Researcher: A glutamate on a helix of the target, a bacterial KTSC domain-containing protein, is hydrogen-bonded by three serines of the starting nanobody.

The target sequence: MEKIRRWPIESSAVRTMGYDPESSTLEVEFSSGDVYRYYSVAPADVEALILADSKGTFINQVIKARYRFRQITG

The starting binder: EVQLVESGGGLVQPGGSLTLSCAASGFTLSRYSMAWYRQAPGKKRELVAGILSSGGTTYMDSVKGRFTISRDNAKNSVYLQMNSLRAEDTAVYYCAAFMLSNVGRLYWGQGTLVTVSS

What else meets at this site?

Modeller: Every structure and outcome here is a computed prediction, with nothing measured experimentally. Numbering runs sequentially along each chain, without an antibody scheme. The binder's Ser33 in CDR1 and Ser53 and Ser54 in CDR2 bond to that glutamate, Glu47. CDR3 covers a largely hydrophobic patch beside it, and the framework meets target Leu51.

Researcher: What does S33Y do?

Modeller: It replaces one of the serines bonded to target Glu47. The mutant ranks worse than the starting design, which remains the parent, the design each new mutant is built on and compared with. No reliable pose emerges; perhaps the ring is too bulky here.

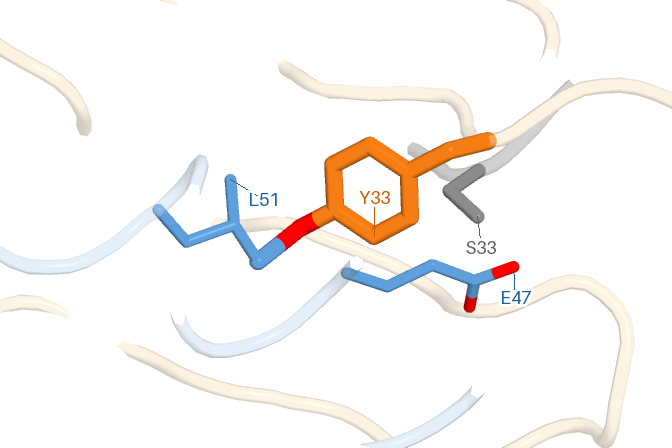
S33Y beside target Glu47 and Leu51, with the old side chain gray, the new one orange and target residues blue. In every panel, a dashed line is a polar contact in that particular model; the discussion ignores those that don't recur across predictions.

Researcher: And L100W, in CDR3?

Modeller: Leu100 lies against target Tyr19, Pro43, Val46 and Glu47. Tryptophan ranks worse. The binder's placement is uncertain, so I can only infer that the large indole fits less well.

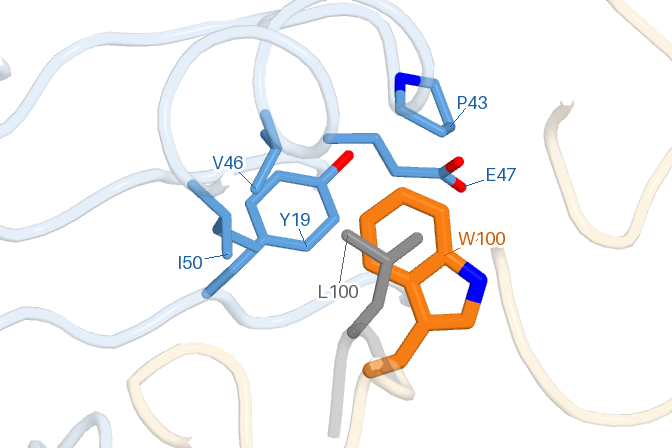
L100W with target Tyr19, Pro43, Val46, Glu47 and Ile50.

Researcher: What about L52I+F98Y?

Modeller: Leu52 in CDR2 touches target Ala44 and Glu47, while Phe98 in CDR3 covers Glu47, Ile50 and Leu51. The pair ranks worse and lacks a dependable pose. Either the shifted branch or the added hydroxyl could be responsible.

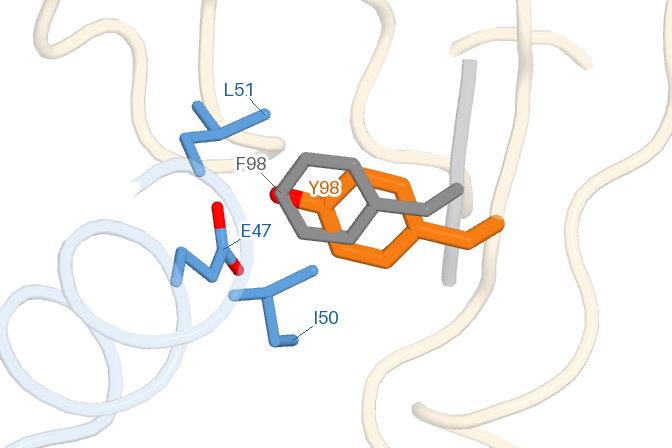
F98Y near target Glu47, Ile50 and Leu51.

Researcher: How does M99T+V103I+L106M fare?

Modeller: All three lie in CDR3. Met99 has no lasting contact, Val103 meets target Met17 and Ile50, and Leu106 grazes Ile50. This mutant ranks better and becomes the parent. Ile103 additionally reaches target Trp7 and Gly18, while the other two gain nothing. Binder Leu47 adds a backbone hydrogen bond to target Asp53, and binder Ser54 loses a bond to Glu47. Fuller hydrophobic packing by isoleucine is a plausible reason, though no mutant isolates it.

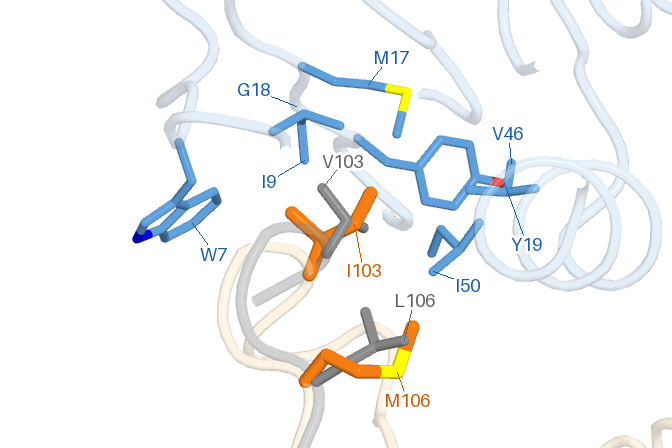
V103I+L106M with target residues including Trp7, Met17, Gly18 and Ile50.

Researcher: What happens with S53D+N102F?

Modeller: Ser53 bonds to target Glu47, and Asn102 in CDR3 brushes target Trp7. The ranking is about level, so the parent stays. Phe102 rests on Trp7, and binder Ser54 bonds to Glu47 again and touches target Ala44. Asp53 makes a backbone bond to Glu47 but brings two negative charges together, possibly cancelling those gains.

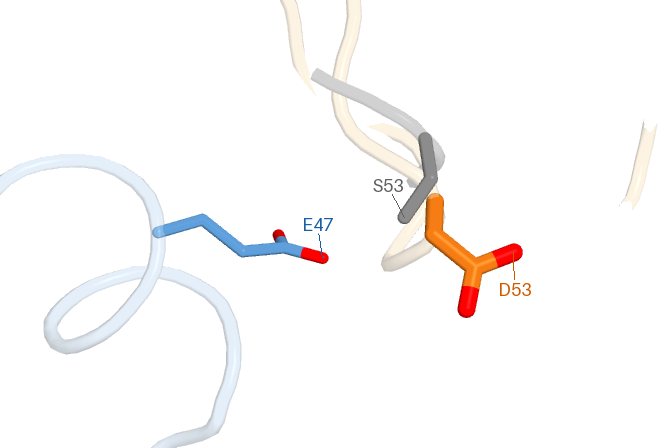
S53D beside target Glu47.

Researcher: And G104F?

Modeller: Gly104 in CDR3 skims target Trp7, Pro8 and Ile9. With phenylalanine, the design ranks worse. The ring meets Trp7, but two framework hydrogen bonds disappear, from Tyr37 to the backbone of target Leu51 and from Leu47 to target Asp53. Accommodating the ring may shift the binder.

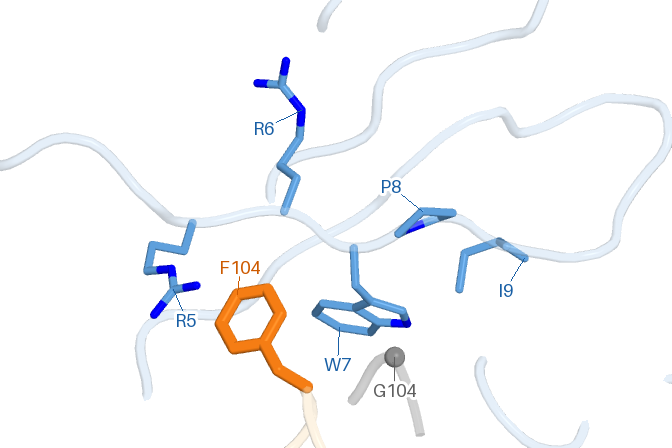
G104F alongside target Arg5 through Ile9.

Researcher: What about G104I?

Modeller: Starting from the same lightly touching glycine, this also ranks worse. Isoleucine only grazes target Trp7, Ile9 and Met17. The loop may need glycine's small size or backbone freedom.

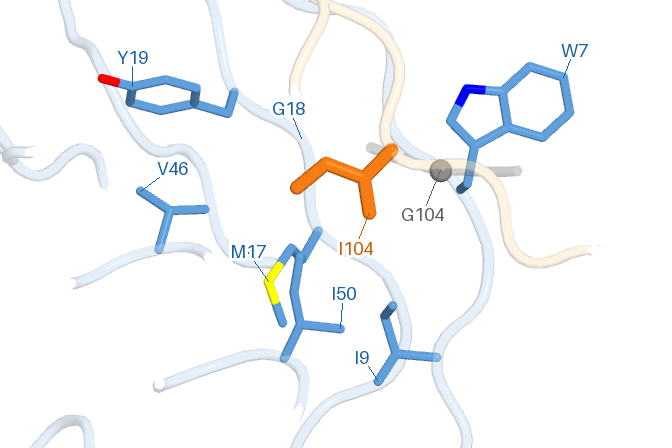
G104I near target Trp7, Ile9 and Met17, with the old binder overlaid on the new pose.

Researcher: How about S33I+G104M?

Modeller: Ser33 supplies a hydrogen bond to target Glu47, and Gly104 sits lightly by the target's Trp7 loop. The mutant ranks far worse and cannot be placed with confidence. Lost bonding and added bulk could both contribute.

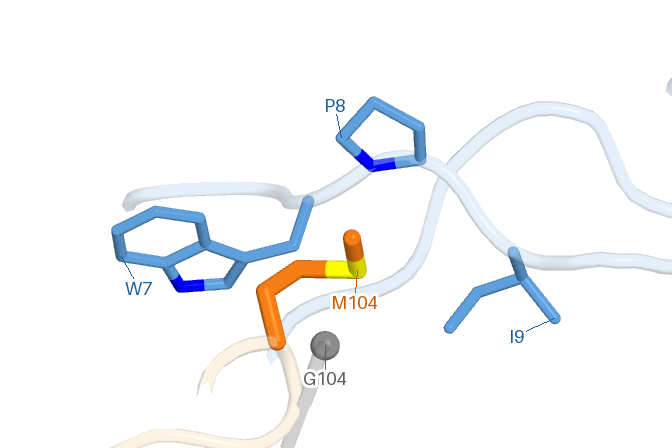
G104M with target Trp7, Pro8 and Ile9.

Researcher: What does S53T give?

Modeller: Ser53 offers its hydroxyl to target Glu47. Threonine ranks better and is carried forward. It keeps that hydrogen bond, adds a backbone one and packs against the glutamate. Its extra methyl probably improves the fit without sacrificing the polar group.

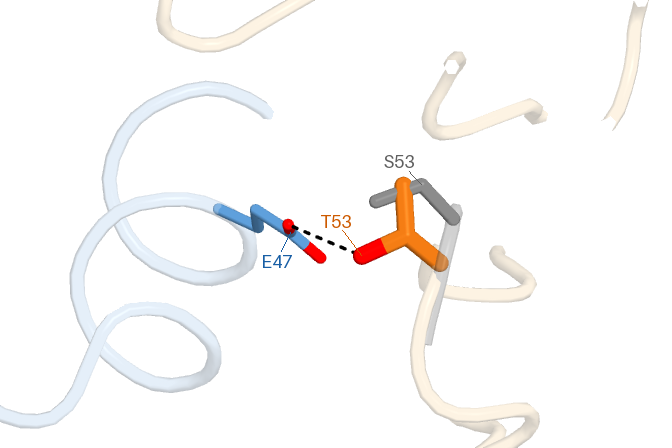
S53T next to target Glu47.

Researcher: And L52K+F98W+G104Q?

Modeller: Leu52 contacts target Ala44 and Glu47, Phe98 spans Glu47, Ile50 and Leu51, and Gly104 just reaches Trp7 and Pro8. Together the substitutions rank far worse, leaving no trustworthy pose. A new charge at a packing position or crowding might explain it, but their effects cannot be separated.

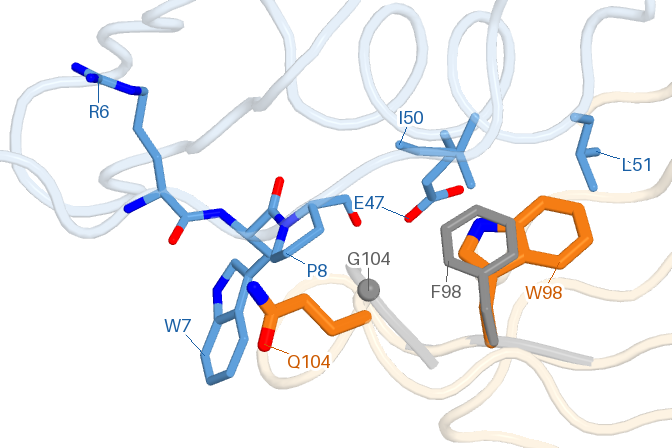
F98W+G104Q overlaid on the parent's pose, near target Trp7, Pro8, Glu47, Ile50 and Leu51.

Researcher: What about F98V?

Modeller: Phe98 lies across Glu47, Ile50 and Leu51 on the target helix. Valine ranks better, giving a new parent. It touches only Ile50, so the contacts alone don't explain the gain. A compact side chain may let its neighbours settle more comfortably.

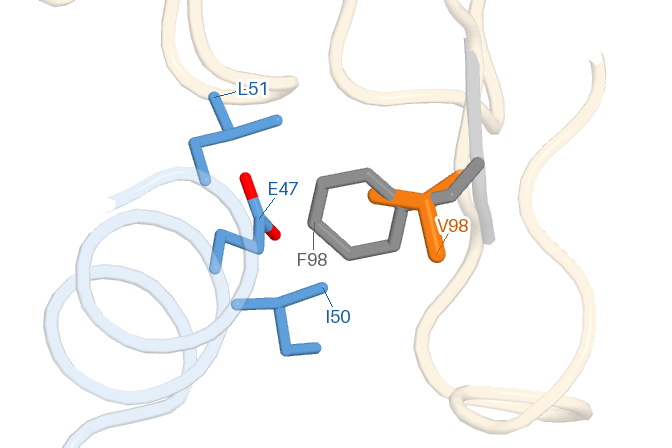
F98V facing target Glu47, Ile50 and Leu51.

Researcher: How does S33A fare?

Modeller: Ser33 now both bonds to and packs against target Glu47. Removing its hydroxyl makes the design rank far worse. Alanine retains only the packing, and the framework bonds to target Leu51 and Asp53 vanish. Binder Leu52 trades target Ala44 for Ala48, and binder Val98 picks up Leu51. This suggests the hydroxyl helps hold this parent in position.

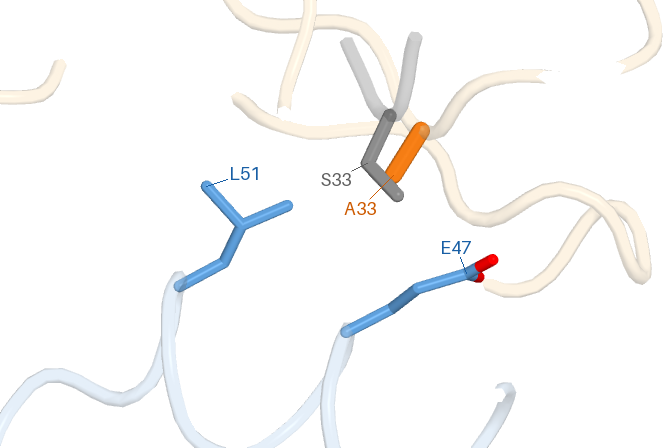
S33A with target Glu47 and Leu51.

Researcher: And V98L?

Modeller: Val98 rests on target Ile50. The leucine mutant ranks worse, although it reaches both Ile50 and Leu51. As with phenylalanine, extra reach seems less useful here than compactness.

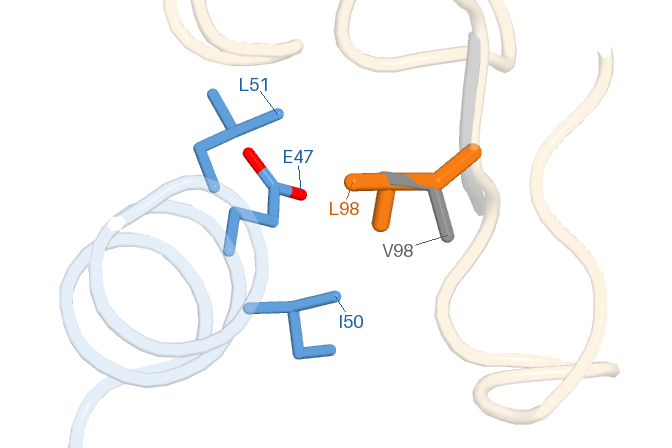
V98L near target Glu47, Ile50 and Leu51.

Researcher: What happens with S33A+T58L?

Modeller: Ser33 has its bond and packing with target Glu47, while Thr58 in CDR2 makes no consistent contact. This pair ranks better, and both substitutions enter the parent. Ala33 still touches Glu47, and Leu58 reaches target Ala48. Since S33A alone ranks far worse against the same parent, T58L makes the difference, perhaps by supplying a hydrophobic anchor that offsets the missing bond. Whether alanine itself helps alongside Leu58 is unknown.

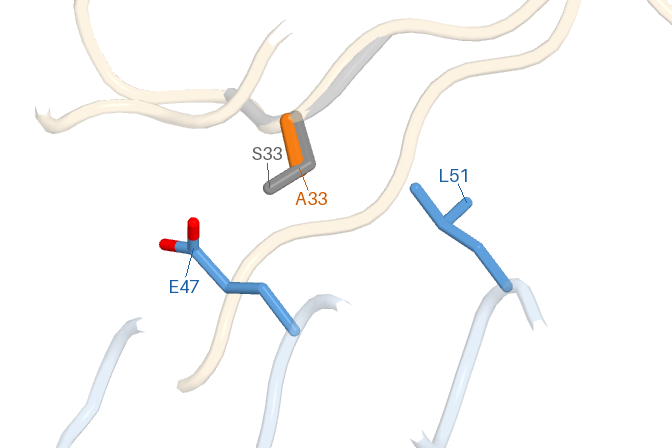
The S33A substitution of this pair, beside target Glu47 and Leu51.

Researcher: How about T53R+L100W+I103W?

Modeller: Thr53 bonds to target Glu47. Leu100 meets target Tyr19, Pro43, Val46 and Glu47, and Ile103 covers Trp7, Met17, Gly18 and Ile50. The result ranks far worse. Yet Arg53 forms a salt bridge with Glu47, Trp100 exchanges target Val46 for Pro21, and Trp103 adds target Tyr19, Leu26 and Val46. These contacts don't account for the drop, though two indoles might strain the loop.

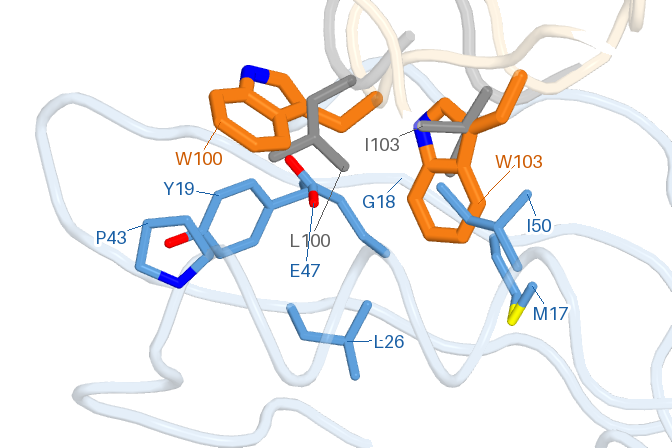
L100W+I103W among target residues including Met17, Tyr19, Leu26, Pro43 and Ile50.

Researcher: And S101A?

Modeller: Ser101 in CDR3 has no persistent target contact. The ranking is essentially unchanged, and the parent keeps serine. Alanine makes no steady contact either, which probably explains the indifference.

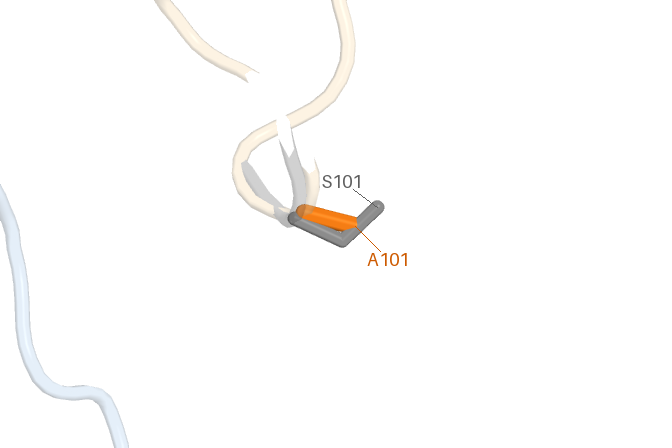
S101A, with no target residue close enough to draw.

Researcher: Which design is best overall?

Modeller: The one carrying S33A+S53T+T58L+F98V+M99T+V103I+L106M. It ranks far better than the start, and its interface is predicted with confidence.

Its sequence: EVQLVESGGGLVQPGGSLTLSCAASGFTLSRYAMAWYRQAPGKKRELVAGILTSGGTLYMDSVKGRFTISRDNAKNSVYLQMNSLRAEDTAVYYCAAVTLSNIGRMYWGQGTLVTVSS

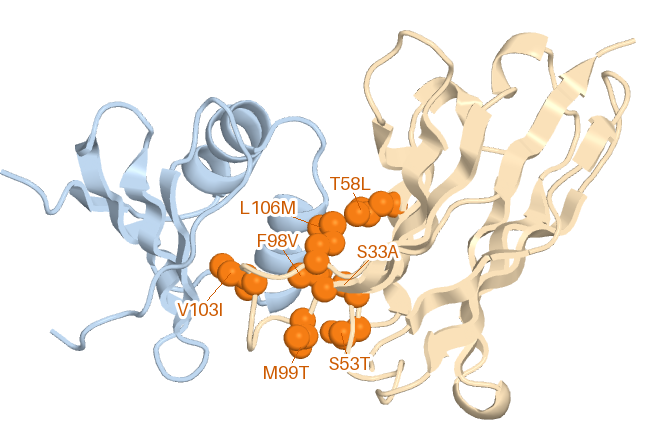
The whole final complex, target pale blue and binder pale orange, with side chains that differ from the start as orange spheres.

Researcher: What does this target want from a binder?

Modeller: The predictions favor a hydrogen-bonding partner for target Glu47, here binder Thr53, surrounded by modest aliphatic side chains. Binder Leu52 and Leu58 cover the target helix at Ala44 and Ala48, compact Val98 meets Ile50, and Leu100 and Ile103 cover the patch extending to Tyr19, Met17 and Trp7. Framework Tyr37 and Leu47 hold target Leu51 and Asp53.

They also favor keeping binder position 33 small, with alanine tolerated here only alongside Leu58, and position 104 as glycine. Avoid enlarging Val98 or putting tryptophan at 100, and be wary of bulk that merely adds contacts, since those need not improve predicted binding.